Interviewer: What is the target?

Designer: It is the rRNA maturation RNase YbeY from the FCB group of bacteria, possibly just one domain of it. The binder is a nanobody. Every structure and outcome here is a prediction, with no binding measurements behind it.

Interviewer: The target sequence is: MESDKPPHGSSDPSVEFVLDRPASELKNLELIVQEMIKGAVEFIICDPGIMKVLNSRWRKINRPTDVLTFDLSSDEDRYPAGVVYVDGRMAPPLTEVLERVFHGYLHLCGWTHDTEKDAEEMNARTQALVREAVEITEKEYS

The starting nanobody is: QVQLVESGGGLVQAGGSLRLSCAASGSDEPLLLTGWYRQAPGKQRELVAAIFFLGQTMYADSVKGRFTLSRDNAKNTVYLQMNSLKPEDTAVYYCNVRDSGEYWGQGTQVTVSS

This is the structural model for those sequences.
Amino acid sequence: MESDKPPHGSSDPSVEFVLDRPASELKNLELIVQEMIKGAVEFIICDPGIMKVLNSRWRKINRPTDVLTFDLSSDEDRYPAGVVYVDGRMAPPLTEVLERVFHGYLHLCGWTHDTEKDAEEMNARTQALVREAVEITEKEYS
Amino acid sequence: QVQLVESGGGLVQAGGSLRLSCAASGSDEPLLLTGWYRQAPGKQRELVAAIFFLGQTMYADSVKGRFTLSRDNAKNTVYLQMNSLKPEDTAVYYCNVRDSGEYWGQGTQVTVSS
């Protein structure tokens, strides 16, 4: 039996920027995350130096090296919970950051890279989410 | 290898407060992640709160505004301050720590009477 389940789950997703400089090209990221992410998921967009420390300390989790995911959900939870660290420094296009964001999110939703087919399916889903996110920003700011 | 000592549980009346501690030994650096989970009888274990490497925190909706995480890096200890406790907060609380591996405490009982 499922108890009261709000539309955004147990908590809202969030984005935090831990960067030396503002990332104005990523201003829409908070809106996208609030609209498309379901779960208690925090995205931390940070500098490569922080990513290097995290990757060095944890080492087992990283593919690709520009995103690192820590799954906080309990066993058998259907609601994603966790933190996704994303390298945001290279002033990249929003779409490249979104690829990292959705890649980390899909891991929290249970997607894996167990086979080449699994990896292809995960990448296809990631690109579909990126396309949807771009459409959201075009509606909000057209 | 990291070893965890949980403390601070007990019996308290509704509306009261408790402070749980999770002290990590075997590591001299700040932990990558510390989470508190709880499991009530007959229920699944659930995430309560977590504190991340850079100090960011996450809270379950059911505890937001009532529970606060803090960290003392000198003692390598994470605290969960639990205020305005309710009977539904009654559970065994487990500390989960991630560093070079994942570690669980043995649990501490929190009982909130009405």
């Amino acid at each position: 039996m499922e108890s009261d389940k709000p539309p955004h789950g147990s908590s809202d997703p969030s984005v935090e920027f831990v960067l030396d400089r503002p990332a104005s090209e990523l201003k829409n990221l908070e809106l996208i995350v609030q609209e498309m992410i379901k779960g208690a998921v925090e995205f931390i967009i940070c500098d490569p130096g922080i990513m290097k420390v995290l990757n060095s300390r944890w080492r087992k989790i990283n593919r690709p090296t520009d995103v690192l995911t820590f799954d906080l959900s309990s066993d058998e939870d259907r609601y994603p919970a966790g933190v996704v660290y994303v390298d945001g420094r290279m002033a990249p296009p929003l779409t490249e950051v979104l690829e990292r964001v959705f890649h980390g999110y899909l891991h929290l939703c249970g997607w894996t890279h167990d086979t080449e087919k699994d990896a292809e399916e995960m990448n296809a889903r990631t690109q579909a989410l990126v396309r949807e996110a771009v459409e959201i920003t075009e509606k909000e700011y057209s | 290898q990291v070893q965890l000592v949980e403390s601070g549980g007990g019996l308290v009346q509704a509306g009261g407060s408790l402070r749980l501690s999770c002290a990590a030994s075997g590591s001299d650096e700040p932990l990558l992640l510390t989470g508190w989970y709880r499991q009530a009888p007959g229920k699944q274990r659930e995430l309560v709160a977590a504190i991340f490497f850079l100090g960011q925190t996450m809270y379950a909706d059911s505890v937001k505004g009532r529970f606060t995480l803090s960290r003392d890096n000198a003692k390598n200890t994470v605290y969960l301050q639990m205020n305005s406790l309710k009977p539904e907060d009654t559970a065994v609380y487990y500390c989960n720590v991630r560093d070079s591996g994942e570690y669980w405490g043995q649990g501490t009982q929190v009982t909130v009477s009405s």

Numbering runs sequentially along each chain, without an antibody scheme. What is the site like?

Designer: The target's strands present hydrophobic V18, I44, F70 and V83 alongside acidic E16 and E42. A helix contributes I50, V53, L54 and R57, and loops add W58 and L72. The nanobody meets this surface with its CDR loops and part of its framework.

Interviewer: The first variant carries L31P, F52L, Q56I and S100R. How does it fare?

Designer: It is predicted to bind more tightly and becomes the working design. In CDR2, I56 gives up glutamine's hydrogen bond to target E16 but still packs against E16, E42 and I44. L52 keeps target V83 while losing E42 and L72. In CDR3, R100 gains packing and a backbone hydrogen bond with target R57, despite their like charges. P31 in CDR1 only grazes R57, as leucine did. No single mutation can take the credit.

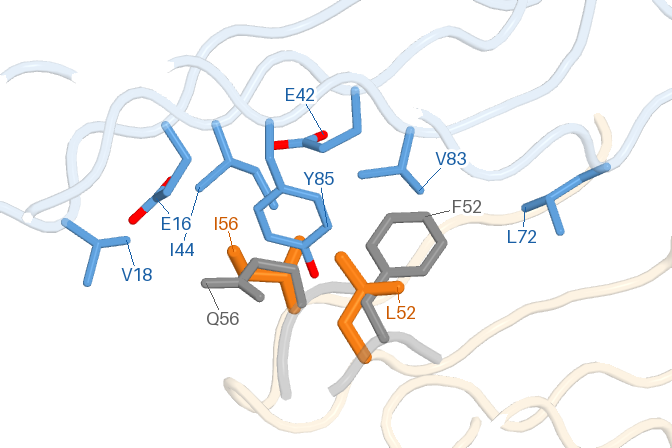
Q56I and F52L near target E16, E42, I44 and V83, with old side chains gray, new ones orange and target residues blue. The close-ups each come from a single predicted structure, whose polar contacts are dashed; only those that persist from model to model count as bonds in the text.

Interviewer: What about P30D, I56K, D99V and G101M?

Designer: Predicted affinity decreases sharply. K56 trades packing for salt bridges with target E16 and E42, but V99 cannot keep aspartate's salt bridge to target R57, and binder R100 loses its backbone bond there. D30 retains its own backbone bond to R57, and position 101 still only brushes target W58. The new salt bridges apparently cannot offset the losses.

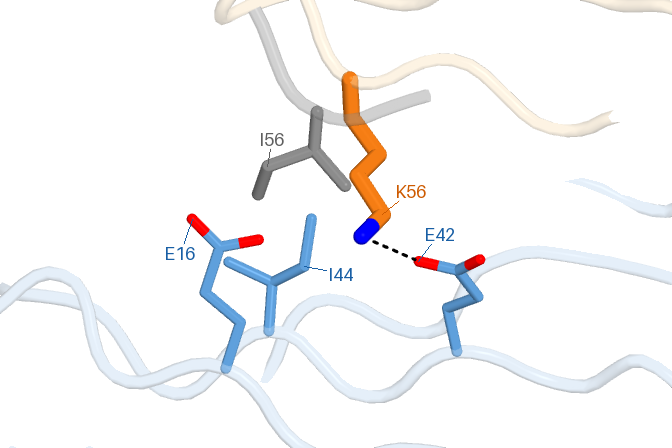
I56K with target E16, E42 and I44.

Interviewer: And D99W alone?

Designer: That is a much poorer predicted binder. Tryptophan makes only glancing contact with target R57 and W58. The salt bridge from position 99 to R57 disappears, as does the one from binder E29. I infer that a large aromatic ring is no substitute for a charge partner here.

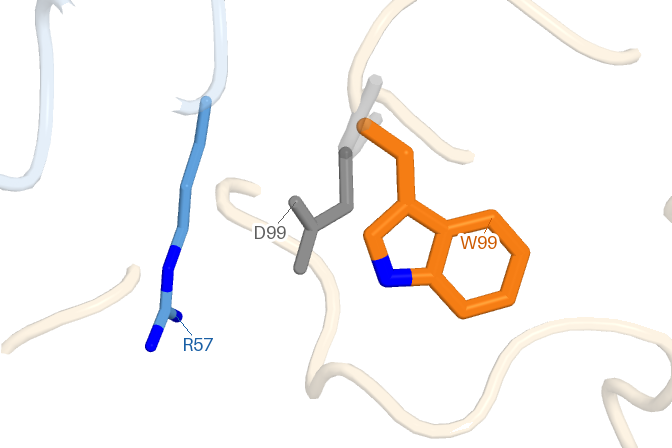
D99W with target R57.

Interviewer: What happens with A50E, I56V, R100S and G101M?

Designer: This variant is predicted to bind far more weakly, and it has no reliable pose from which to read contacts. A50E puts a charge where a small side chain lay near hydrophobic target L72, I56V shortens a packing residue, and R100S removes an arginine that lay against target R57. Any of these might contribute.

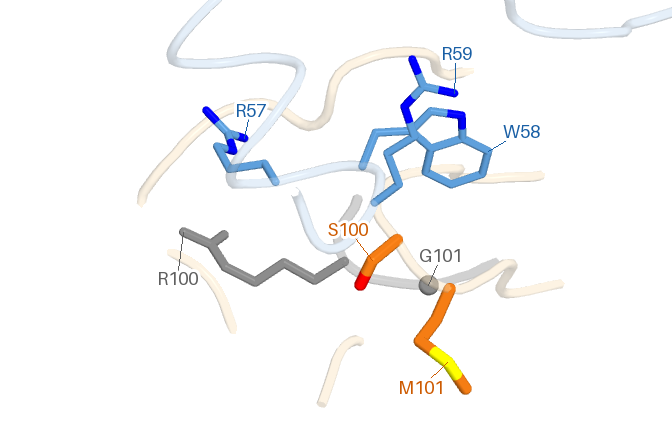
R100S and G101M laid onto the working design's pose, near target R57, W58 and R59.

Interviewer: How does R98Q do?

Designer: Predicted affinity decreases. Like arginine, glutamine in this CDR3 position packs on target W58 and F70 and hydrogen bonds to the backbone of D71, so the contacts don't explain the drop. Arginine's greater reach or its positive charge may matter.

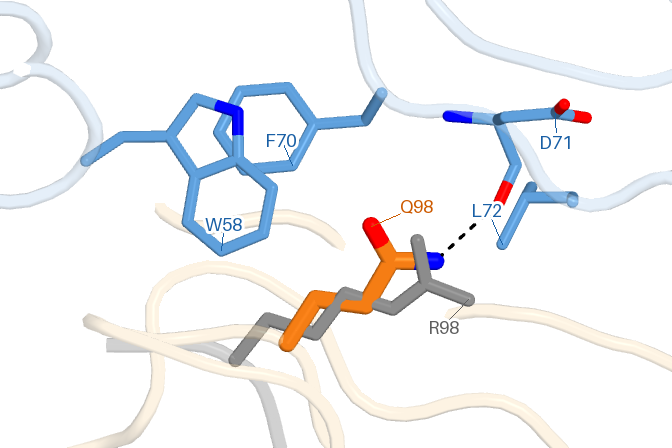
R98Q with target W58, F70, D71 and L72.

Interviewer: Suppose we combine P31L, L32F, D99E and R100S.

Designer: The result is a far poorer predicted binder, without a trustworthy pose. P31L and R100S restore starting residues. Binder L32 normally nestles among target L54, R57, W58 and F70, where phenylalanine may be too bulky, and glutamate at 99 keeps the charge but changes its reach. The effects cannot be separated.

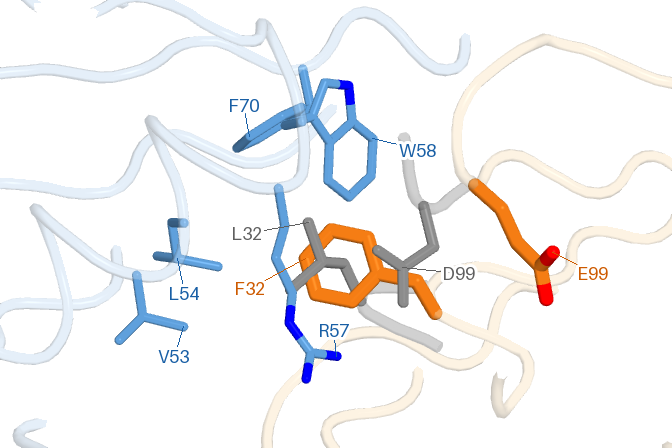
L32F and D99E with target L54, R57, W58 and F70.

Interviewer: What does L54I in the binder's CDR2 do?

Designer: Predicted affinity increases, and this becomes the working design. Leucine packed on target V18 and I50, whereas isoleucine packs on I44 and I50. Neighboring binder F53 also gains contact with I50. The side chain is equally large but branches closer to the backbone, a shape that seems to suit this hydrophobic patch better.

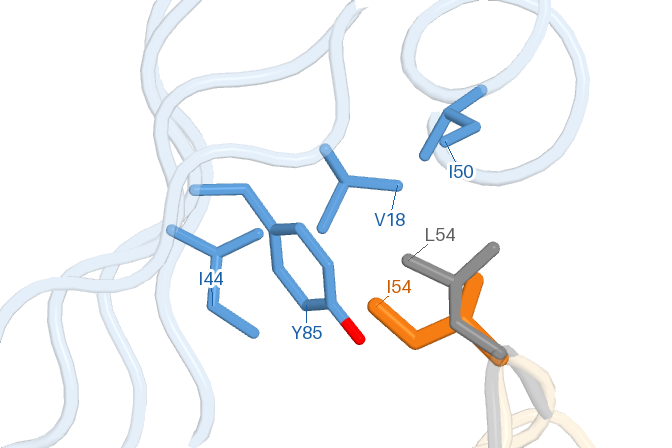
L54I with target V18, I44 and I50.

Interviewer: And I56D?

Designer: It is predicted to bind more weakly. Aspartate brings a negative charge close to target E16 and E42, and packs only on E42, where isoleucine also covered E16 and I44. Binder I54 loses target I50 as well. Repulsion and reduced packing are both plausible causes.

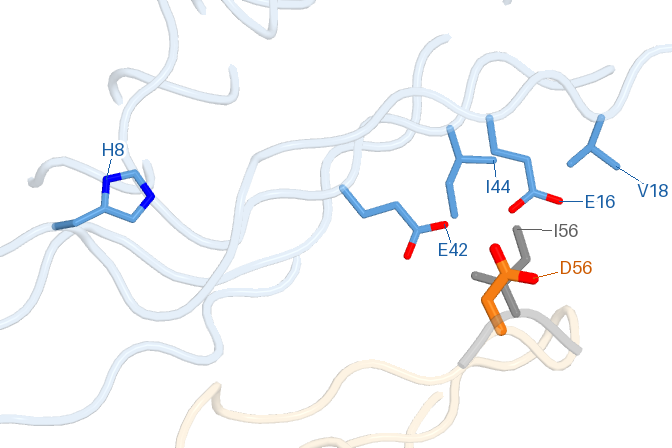
I56D with target E16, E42 and I44.

Interviewer: What comes of L32I, T57V, Y59A and R98N together?

Designer: Predicted affinity decreases steeply, and no dependable pose emerges. Binder T57 and Y59 had no consistent target contact, though they could support the shape of CDR2. L32 and R98 both rested on target W58 and F70, so reshaping one and shortening the other may undermine that shared patch.

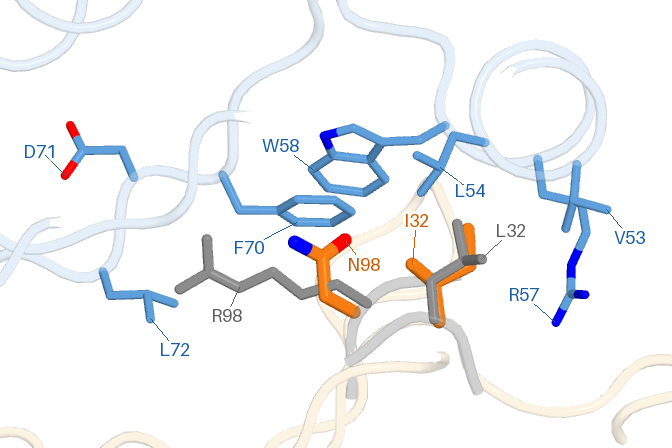
L32I and R98N laid onto the working design's pose, near target R57, W58, F70 and D71.

Interviewer: How about L32K, I56L, M58N and R100D?

Designer: This one is predicted to bind much more weakly, with its placement uncertain. Lysine brings a positive charge into a largely hydrophobic spot beside target R57. Asparagine is shorter and more polar than the methionine that packed on target E42 and L72. An acid at 100 might seem to suit R57, but its own effect, like that of I56L, is hidden in the combination.

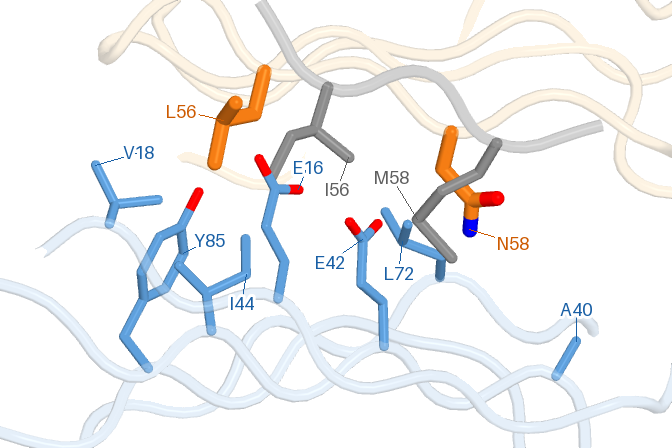
M58N and I56L with target E16, E42, I44 and L72.

Interviewer: What if the only mutation is M58Y?

Designer: That makes a poorer predicted binder. Tyrosine packs on target A40 in place of methionine's partners E42 and L72, and framework Q44 picks up target D75. A rigid ring probably cannot follow the path that flexible methionine takes across this surface.

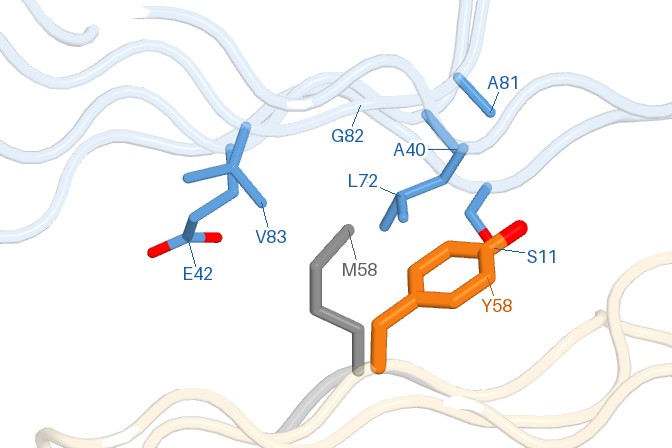
M58Y with target A40, E42 and L72.

Interviewer: And M58P?

Designer: Predicted affinity decreases here too. Proline hardly reaches target L72 and no longer packs on E42, although framework D61 gains a hydrogen bond to the backbone of target S10. Proline may also strain the binder's backbone, but the loss it shares with tyrosine suggests that methionine's packing matters.

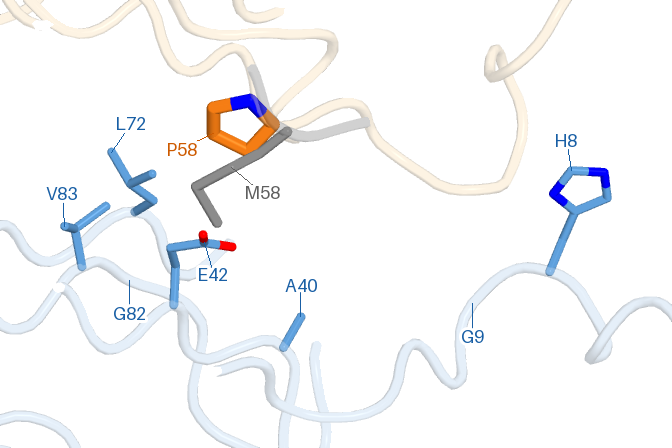
M58P with target E42, L72 and V83.

Interviewer: Where do P30L, L33Q, R98M and R100E lead?

Designer: To a variant predicted to bind far more weakly, whose pose is unresolved. Binder L33 packed on target F70 and L72, which should suit polar glutamine less well. Methionine at 98 lacks arginine's hydrogen-bonding group, and positions 30 and 100 both made backbone bonds to target R57. Several anchors change at once, so the blame is unclear.

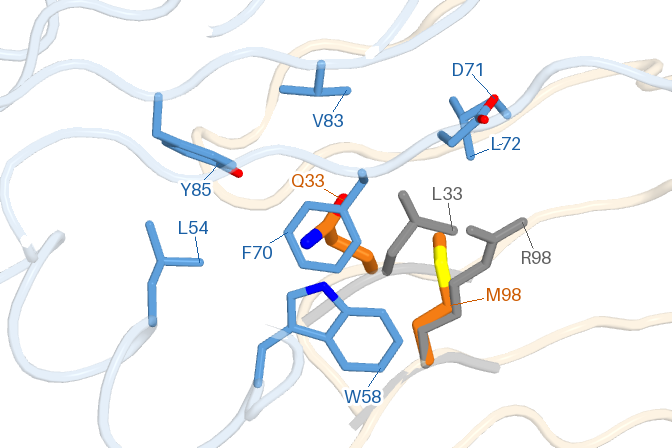
R98M and L33Q laid onto the working design's pose, near target W58, F70, D71 and L72.

Interviewer: What about L52A, F53L, M58K and R100G?

Designer: This is a much poorer predicted binder, and it cannot be placed with confidence. Binder L52 covered target V83, and F53 covered I50, V53 and L54, so shrinking both probably sacrifices hydrophobic contact. Lysine adds charge near target L72, and glycine may loosen CDR3. These remain guesses.

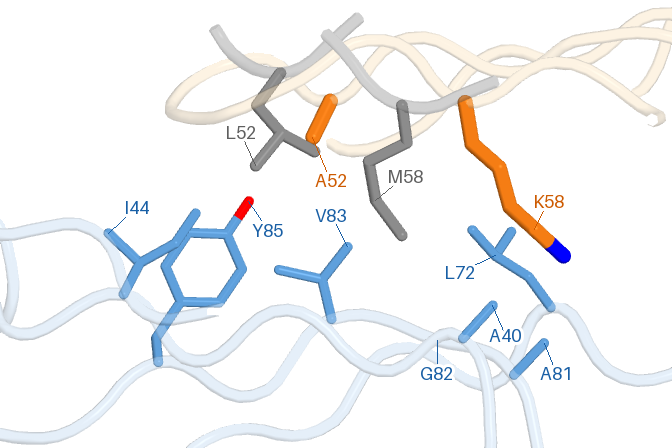
M58K and L52A with target A40, L72 and V83.

Interviewer: How does R98F fare by itself?

Designer: Predicted affinity decreases greatly, and no convincing pose remains. A ring might look well matched to target W58 and F70, but it cannot hydrogen bond to the backbone of D71 as arginine does. That bond is unlikely to be the whole story, since glutamine keeps it and still falls short. Length, flexibility and charge may all count.

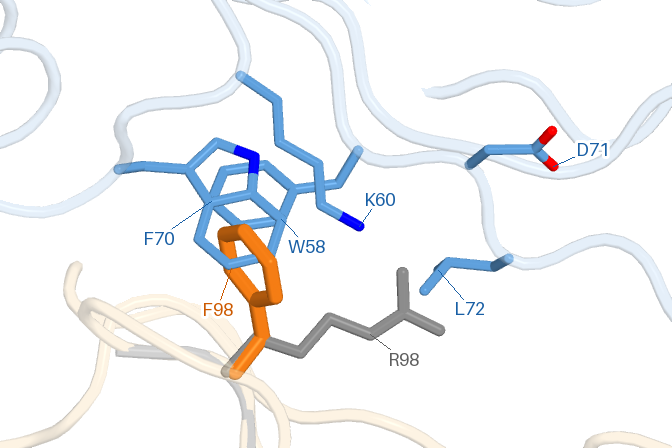
R98F laid onto the working design's pose, near target W58, F70 and D71.

Interviewer: And D99Y?

Designer: It is predicted to bind far more weakly. Tyrosine only skims target R57 and W58, the salt bridge is gone, and the nanobody shifts. Binder L32 loses target L54, while L33 and R98 lose F70. Together with tryptophan, this suggests that the small acid helps hold the surrounding interface in place.

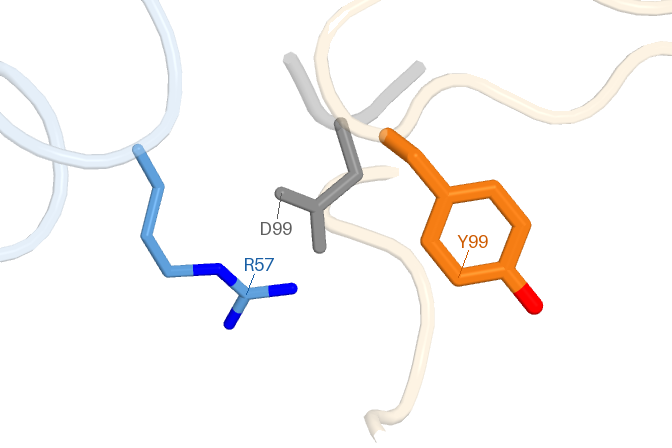
D99Y with target R57.

Interviewer: Which design comes out best overall?

Designer: The one carrying L31P, F52L, L54I, Q56I and S100R. It is predicted to bind more tightly than the start, and its interface is modelled with confidence.

Its sequence is: QVQLVESGGGLVQAGGSLRLSCAASGSDEPPLLTGWYRQAPGKQRELVAAILFIGITMYADSVKGRFTLSRDNAKNTVYLQMNSLKPEDTAVYYCNVRDRGEYWGQGTQVTVSS

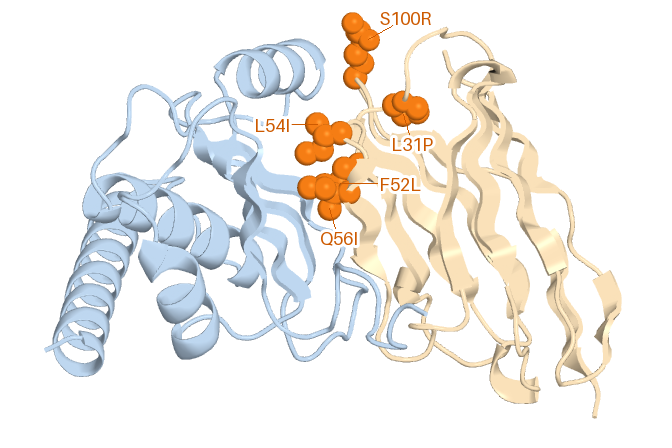
The whole final complex, with the target pale blue, the binder pale orange and side chains that differ from the start as orange spheres.

Interviewer: So what does this target want from a binder?

Designer: The predictions favor acidic partners for target R57, above all binder D99, accompanied by E29 and by backbone bonds from P30 and R100. They favor arginine at binder 98, lying against target W58 and F70 and reaching the backbone of D71. Binder leucines 32 and 33 cover the adjoining hydrophobic surface, though they change only in combinations, so their individual importance is less certain.

In CDR2, the predictions favor hydrophobic side chains of the right shape: isoleucine at 54 against target I44 and I50, and flexible methionine at 58 across target E42 and L72. Binder L52, F53 and I56 complete that face, while framework Y37 and L47 meet target L72.

They argue against aromatic rings at binder 58, 98 and 99, proline at 58, glutamine at 98, and aspartate at 56 beside the target's glutamates.